# Designing a minibinder for an ArsR-family regulator

The target is an ArsR-family transcriptional regulator from Tissierellia, or possibly one domain of it.

Target sequence: MIDIFKALGDENRMRLVNLLIHAELCVCEIEVMLDLNQSNISRHLKKLKDAGIISSSKDAQWIHYKISDKFINENGLLYNYLELEMQKDKILQGDLNRYMKYKNSNLNCQYIREDKDMVLEMIR

Starting minibinder sequence: NEAAIRAATLRFFHLMFSAIATFSRENGLISDFEERRDEARRLLAEYQARGPQQLRDEIAANQAKIARLDKQLTAILRKPLDRWKAEIARLRQ

The predicted pose of the binder on its target:
Amino acid sequence: MIDIFKALGDENRMRLVNLLIHAELCVCEIEVMLDLNQSNISRHLKKLKDAGIISSSKDAQWIHYKISDKFINENGLLYNYLELEMQKDKILQGDLNRYMKYKNSNLNCQYIREDKDMVLEMIR
Amino acid sequence: NEAAIRAATLRFFHLMFSAIATFSRENGLISDFEERRDEARRLLAEYQARGPQQLRDEIAANQAKIARLDKQLTAILRKPLDRWKAEIARLRQ
Repeated sequence: MIDIFKALGDENRMRLVNLLIHAELCVCEIEVMLDLNQSNISRHLKKLKDAGIISSSKDAQWIHYKISDKFINENGLLYNYLELEMQKDKILQGDLNRYMKYKNSNLNCQYIREDKDMVLEMIR
Repeated sequence: NEAAIRAATLRFFHLMFSAIATFSRENGLISDFEERRDEARRLLAEYQARGPQQLRDEIAANQAKIARLDKQLTAILRKPLDRWKAEIARLRQ
């Protein structure tokens, strides 16, 4: 249980959790939405996965991350607490605005691979 | 009784995150030291045979800081966790 709170007690990991509450995302998508480099994102994802907060799956080409169903089922009150507290945060709202622009533009990981700078400009 | 358990649990969540926030303000984020360690490791690997002693010292210093802060944070969080467990056990009787 302490490991869950330690994993959640970092500003950038909370930005990851906030996005993953709303969408299943690949590392490339998280990178453009949070403007963090992939090595830092991978370390944060590992911390969250090791604490059992997120899970991963692979489709043909991409590894996707989401909030773990087991975490939601076993820690439902904490999950609801986090969801409500994060709605109050301006930085986390900004991250979701970029996600909504991304979603509404019908972008995906392949577009990011082909032209990351164009994707960044479109969701800015 | 379920309302009392819910209220005690929400107070526990608040105390845990508040303790982490206070600890991080006083000591810096553990993730920042992890980033510094990992960057120094990457640079040292790039210059394997000729890596400067400064990079080795930086890796060691950040590893020591990470280990110390992780232990201290765990000890700080143990107390409210144990109090919460005891309160929930009492309320469920």

All structures and binding effects described here are computed predictions rather than measurements.

## Helix 1 and a binder loop

Step 1 is F13W, and what it does to predicted binding is weaken it greatly. In the binder's first helix, Phe13 lies against a hydrophobic patch formed by the target's Phe5, Leu77, Leu78 and Tyr81. Tryptophan reaches the same residues, but the binder's Arg6, Thr9 and Leu10 all lose hold of target Leu77. The larger ring probably props that end of the helix away from the surface. The starting design remains the parent sequence, the best so far and the basis for the next swap.

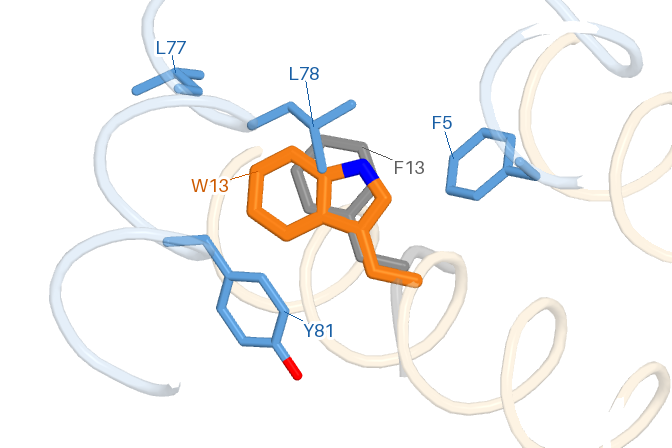
F13W beside target Phe5, Leu77, Leu78 and Tyr81, with the old side chain gray, the new one orange and the target's residues blue. The close-ups each come from a single predicted structure, whose polar contacts are dashed; only those that persist from model to model count as bonds in the text.

Step 2 tries L29A on the target: a probable wash. Leu29, in a binder loop, only grazes target Asp10, and alanine makes no lasting contact. A hydrocarbon side chain has little to offer a carboxylate, so little seems to be lost. The parent sequence keeps its leucine.

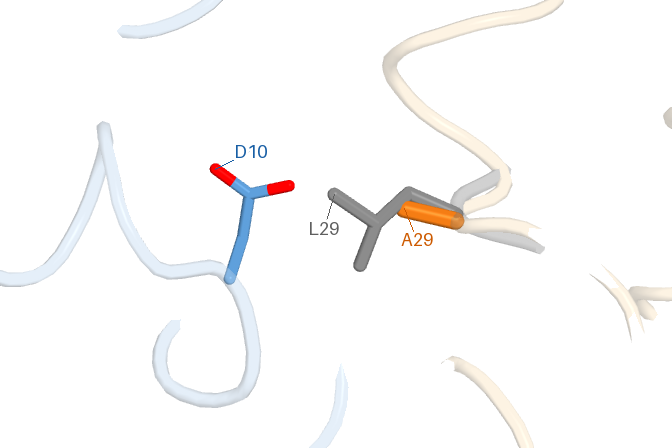
L29A near target Asp10.

In step 3, with F17Y and I20V in place, predicted binding falls. Phe17, on helix 1, nestles among the target's Phe5, Leu8, Leu78, Tyr81 and Leu82. Tyrosine keeps Tyr81 and Leu82 but trades the rest for Met14 and Glu85, perhaps because its hydroxyl fits poorly among nonpolar groups. Valine, like Ile20 before it, touches target Phe5 and Gly9.

Elsewhere, the binder's His14 and Ser24 gain hydrogen bonds to target Tyr81 and the Gly9 backbone, while its Phe12 and Trp84 let go of target Phe5 and Met1, respectively. The tyrosine is the likelier culprit, but the swaps are not tested apart, and neither is kept.

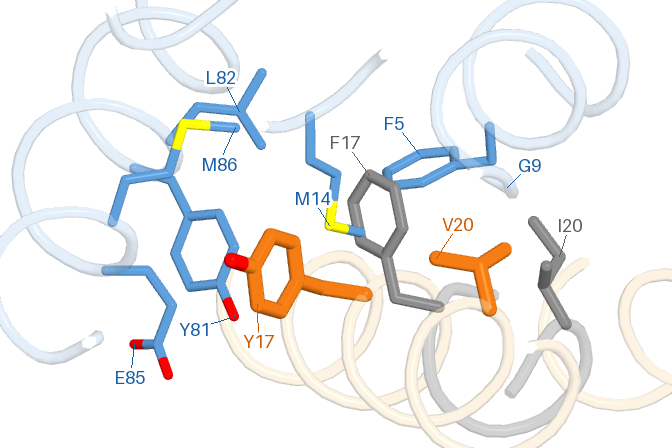
F17Y and I20V with target Phe5, Gly9, Met14, Tyr81, Leu82 and Glu85.

## Helix 3 and the loops

Step 4 pairs L73F with R78M, a change that seems to do nothing to predicted binding. On helix 3, Leu73 rests against target Lys6, and phenylalanine extends that contact to Gly9. Methionine settles onto target Ile2, which Arg78 only brushed. Meanwhile, binder Ile20 loses target Phe5, so the gains and the loss may cancel. The parent sequence is unchanged.

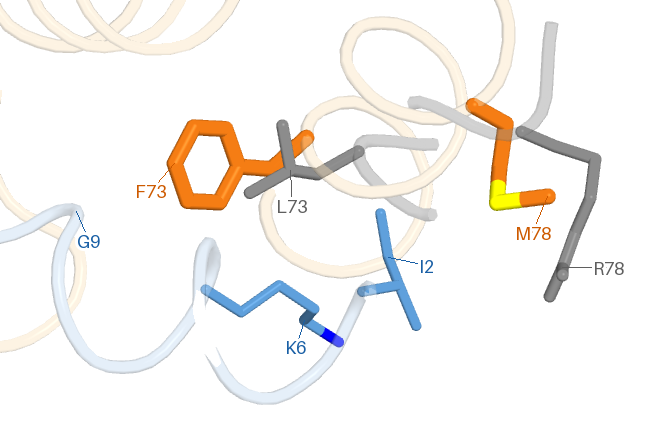
L73F and R78M alongside target Ile2, Lys6 and Gly9.

Step 5 is L77Y, and its predicted effect is to weaken binding. The binder's own Leu77, on helix 3, covers target Ile2, and tyrosine spreads onto Phe5 and Lys6 as well. However, the binder's Ile20 loses target Phe5, its Glu34 stops lying against target Arg43, and its Glu35 loses a hydrogen bond to target Asn40. New contacts from binder Ser31 to target Asp10 and binder Glu34 to target Arg13 apparently do not compensate. The bulky ring may shift how the whole binder sits, and leucine stays.

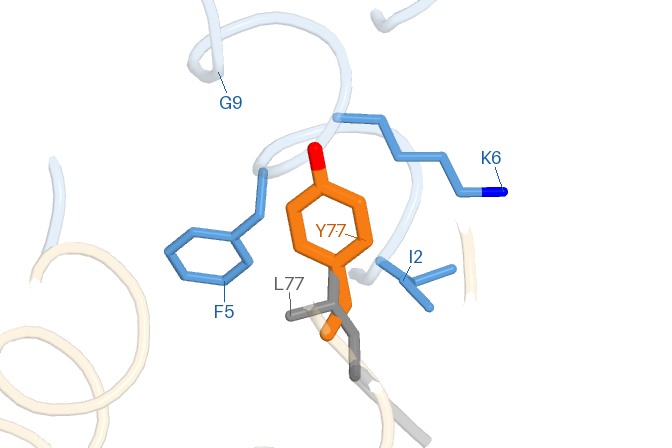
L77Y beside target Ile2, Phe5, Lys6 and Gly9.

Step 6 tests Q48N on the target: a probable improvement. Neither glutamine nor the shorter asparagine makes steady contact from this binder loop, and the only interface change is that binder Leu81 slips off target Met1. The contacts do not explain the gain, though asparagine often suits the backbone shapes found in turns. Q48N joins the parent sequence.

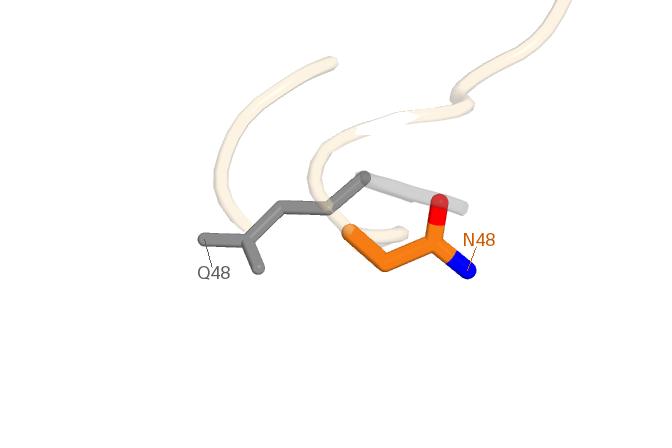
Q48N, with no target residue near enough to draw.

In step 7, with L81E in place, predicted binding falls sharply. The binder's Leu81, on helix 3, makes a hydrophobic contact with target Ile2. With glutamate there, the complex can no longer be modelled with confidence, so new contacts cannot be described. A likely reason is the cost of stripping water from a charged group to set it against a nonpolar surface. Leucine is retained.

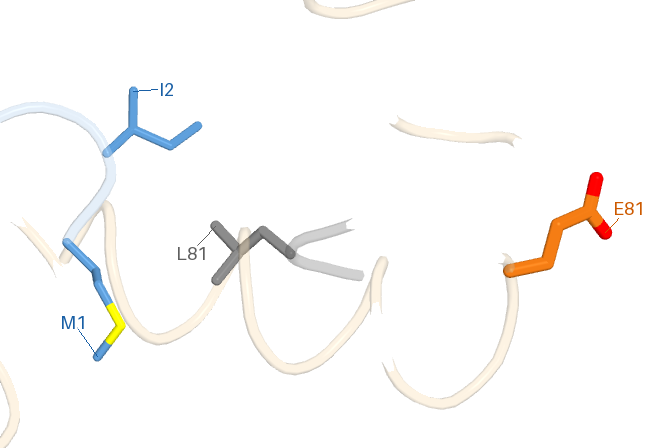
L81E laid onto the earlier design's pose, next to target Met1 and Ile2.

Step 8 repeats L29A, now alongside Asn48, and the change seems to hurt predicted binding. As before, the loop gives up its faint touch on target Asp10, while this time binder Phe17 gains contact with target Gly9. Neither explains the decline. Since the same swap was neutral in step 2, any value in Leu29 may depend on the rest of the binder. The swap is dropped.

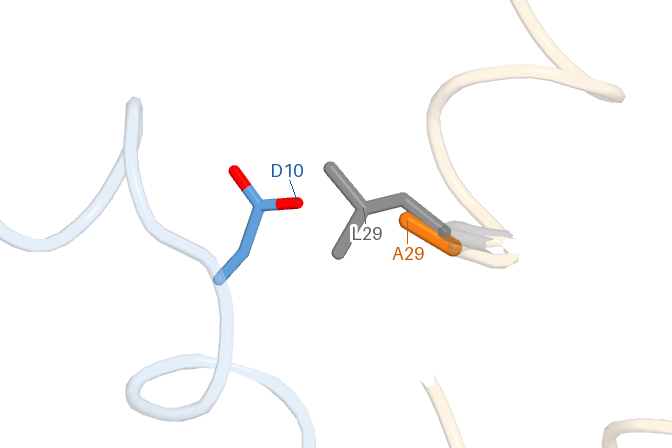
L29A in the Asn48 design, near target Asp10.

## Helix 1 and the positions away from the target

Step 9 is F17S, and what it does to modelled binding is weaken it severely. Where phenylalanine fills the space among target Phe5, Leu8, Leu78, Tyr81 and Leu82, serine only skims Phe5 and Tyr81. A small polar side chain presumably leaves this hydrophobic pocket mostly empty. Because the swap is made alone, it shows directly how much the prediction depends on Phe17, which stays.

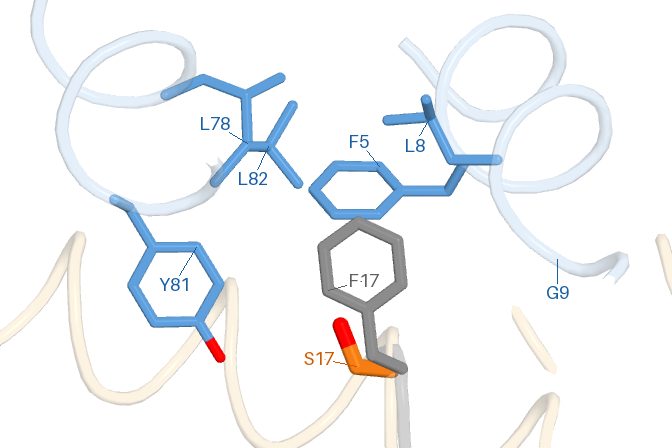
F17S among target Phe5, Leu8, Gly9, Leu78, Tyr81 and Leu82.

Step 10 tries A7S and E46R on the target: a probable improvement. Position 7 is on helix 1 and position 46 on helix 2, and neither holds a contact with the target before or after. One swap adds a hydroxyl and the other reverses a charge, which could affect the binder's own fold or electrostatics. The contacts offer no explanation, and the credit cannot be divided. Both swaps enter the parent sequence.

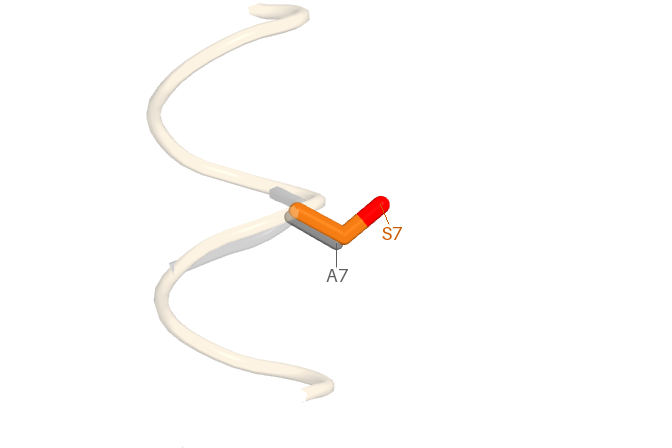
A7S, with no target residue close enough to show.

In step 11, with P52R in place, predicted binding rises. This position near the start of helix 3 has no lasting target contact as either proline or arginine, so again the interface does not account for the result. Replacing proline frees the backbone and adds a positive charge, and either might act indirectly. Arg52 is carried forward.

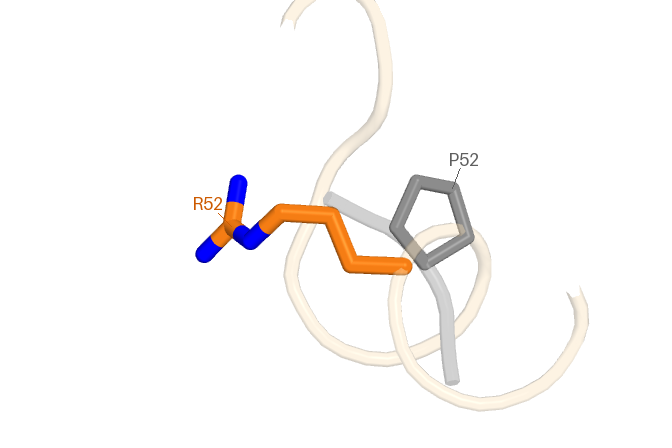
P52R, with no target residue within drawing range.

## The charged contacts of helices 3 and 2

Step 12 combines D70A and R78Q, and the change seems to hurt computed binding. Asp70, on helix 3, forms a salt bridge with target Lys6, which uncharged alanine hardly reaches. Binder Leu77 also loses the contact it has by now made with that lysine. Glutamine at 78 sits more firmly on target Ile2 than arginine did. The broken charge pair is a plausible cause, though no step isolates it. Both swaps are discarded.

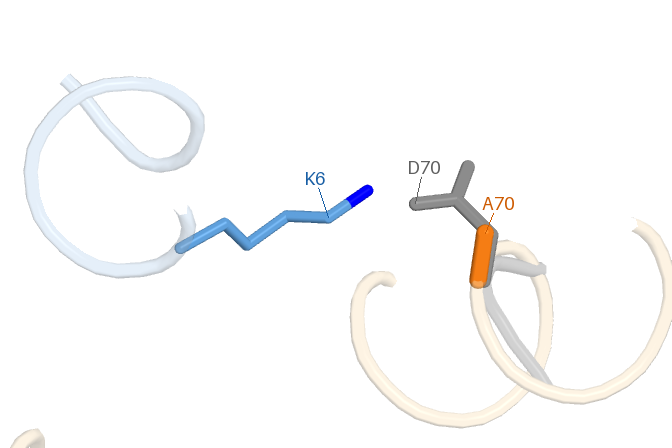
D70A next to target Lys6.

Step 13 is D38T, and what it does to predicted binding is leave it about as it is. Asp38, on helix 2, pairs with the positive charge of target Arg43, whereas threonine makes only glancing contact. A hydrogen bond from binder Arg42 to target Ser39 also disappears. Salt bridges can be worth little when water competes for both partners, which may be the case here. The parent sequence keeps Asp38.

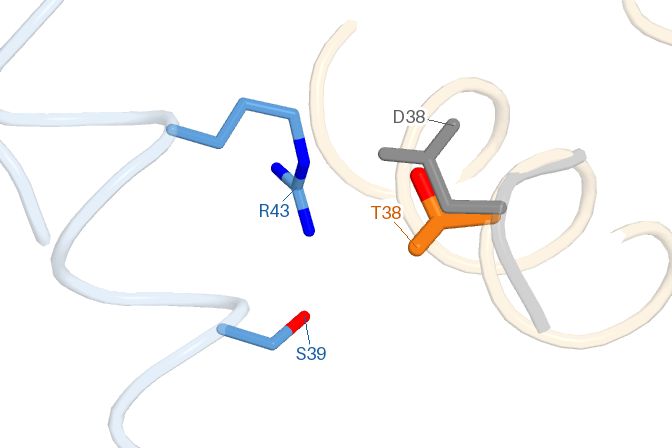
D38T near target Ser39 and Arg43.

## Along helices 1 and 2

Step 14 tests L10F on the target: a probable wash. Leu10, on helix 1, leans on target Leu77 and Tyr81. Phenylalanine keeps both and also reaches Asn80. This position seems to lie at the rim of the hydrophobic patch, where a ring has room but polar asparagine offers it little reward. The swap is not adopted.

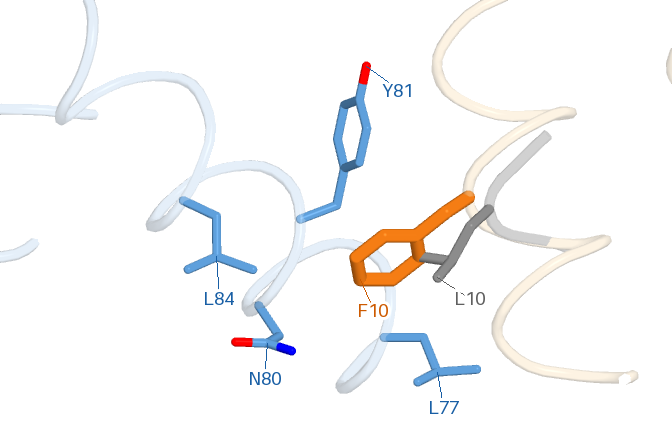
L10F beside target Leu77, Asn80, Tyr81 and Leu84.

In step 15, with E35W in place, predicted binding stays level. Glu35, on helix 2, both touches and hydrogen-bonds to target Asn40. Tryptophan keeps the touch without the bond, and the link from binder Arg42 to target Ser39 is lost again. Either these hydrogen bonds contribute little or the broad ring makes up for them. The parent sequence stands.

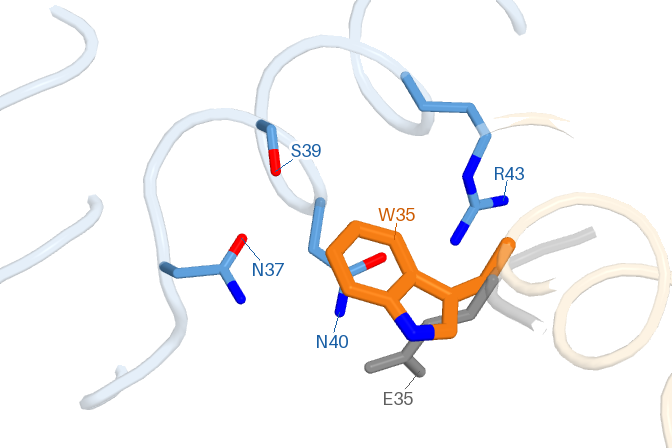
E35W with target Asn37, Ser39, Asn40 and Arg43.

Step 16 brings in F13R and E35M, a change that seems to hurt predicted binding badly. Arginine at 13 still lies along target Leu77, Leu78 and Tyr81 and hydrogen-bonds to the Leu77 backbone, but it loses Phe5. As in step 1, the binder's Arg6, Thr9 and Leu10 come away from target Leu77. Methionine at 35 leaves target Asn40 and only brushes Arg43, while binder Arg78 gains contact with target Ile2.

Position 35 tolerated tryptophan, so suspicion falls on the charge placed in the hydrophobic patch, although the pairing leaves this uncertain. Neither swap is kept.

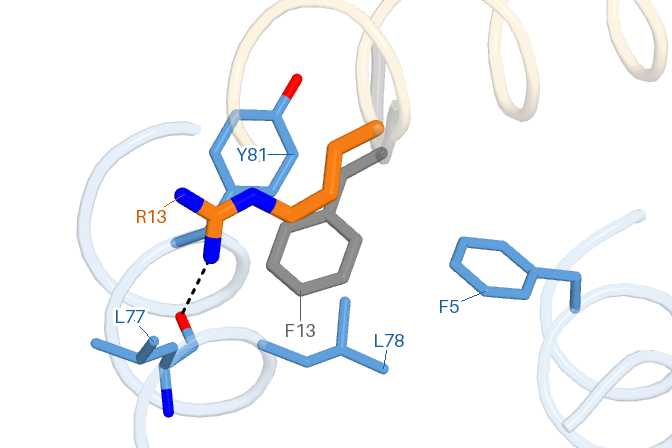
F13R against target Phe5, Leu77, Leu78 and Tyr81.

Step 17 is E34L, and it is predicted to weaken binding. In the parent sequence, Glu34 on helix 2 lies against target Arg43 and forms a salt bridge with target Lys47. Leucine preserves the Arg43 contact but cannot pair with a charge. The bond from binder Arg42 to target Ser39 also goes, but it vanished without evident cost in steps 13 and 15, so the lost salt bridge is the likelier cause. Glutamate stays.

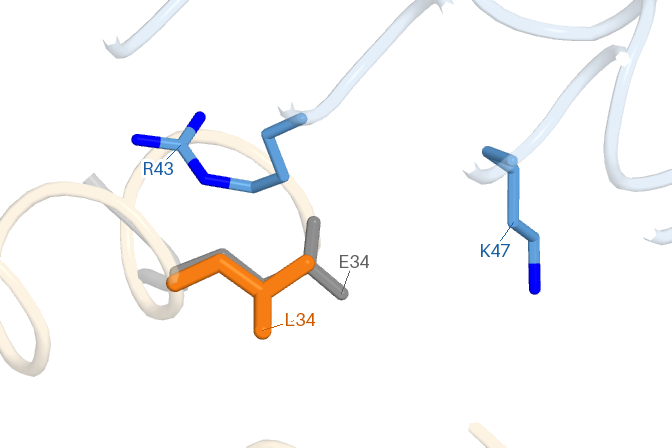
E34L beside target Arg43 and Lys47.

Step 18 tries F17W and R78V on the target: a probable impairment, and a large one. Tryptophan keeps Phe17's contacts with target Phe5, Leu8, Tyr81 and Leu82 but loses Leu78. On helix 3, valine meets target Ile2 more fully than arginine did, while binder Thr74 loses that residue. The larger ring may not seat properly, in keeping with the poor showing of other replacements at 17. Valine also favors helices less than arginine does, so either swap could contribute. Both are dropped.

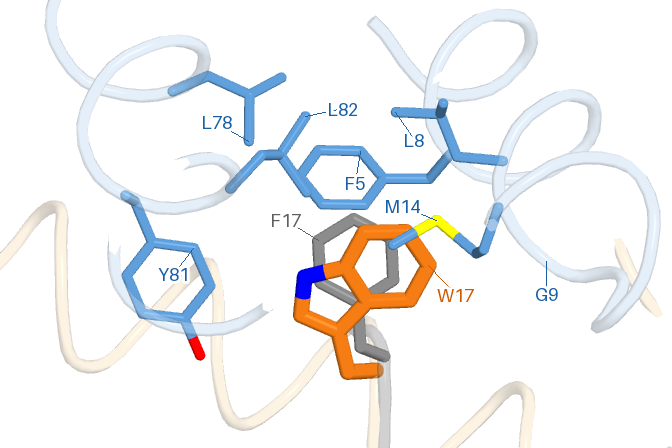
F17W among target Phe5, Leu8, Gly9, Met14, Leu78, Tyr81 and Leu82.

## What this target wants from a binder

The best design is the parent sequence from step 11, carrying A7S, E46R, Q48N and P52R. It is predicted to bind far better than the starting design, with a confidently modelled interface.

Final sequence: NEAAIRSATLRFFHLMFSAIATFSRENGLISDFEERRDEARRLLARYNARGRQQLRDEIAANQAKIARLDKQLTAILRKPLDRWKAEIARLRQ

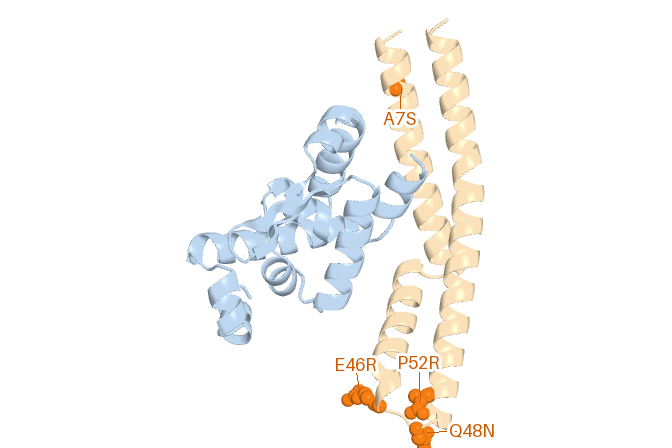
The whole final complex, with the target pale blue, the binder pale orange and the side chains that differ from the start as orange spheres.

The predictions favor a closely fitted hydrophobic center. Binder Phe13 and Phe17 cover the surface formed by target Phe5, Leu8, Leu77, Leu78, Tyr81 and Leu82, and every variant replacing either with something larger, smaller or more polar fares worse. Nearby, position 10 accepts leucine or phenylalanine. On helix 3, the predictions favor leucine at binder positions 77 and 81, against target Ile2, and disfavor tyrosine at 77 and especially glutamate at 81.

Among the polar contacts, they favor an acidic side chain at binder position 34, facing target Arg43 and Lys47, and more tentatively at 70, facing target Lys6. Binder positions 35 and 38 are more forgiving.

All the retained swaps lie at positions without steady target contact, for reasons the interface does not reveal. The predictions therefore favor preserving the hydrophobic center and those acidic partners, avoiding extra bulk or charge in that center, and seeking gains elsewhere on the binder.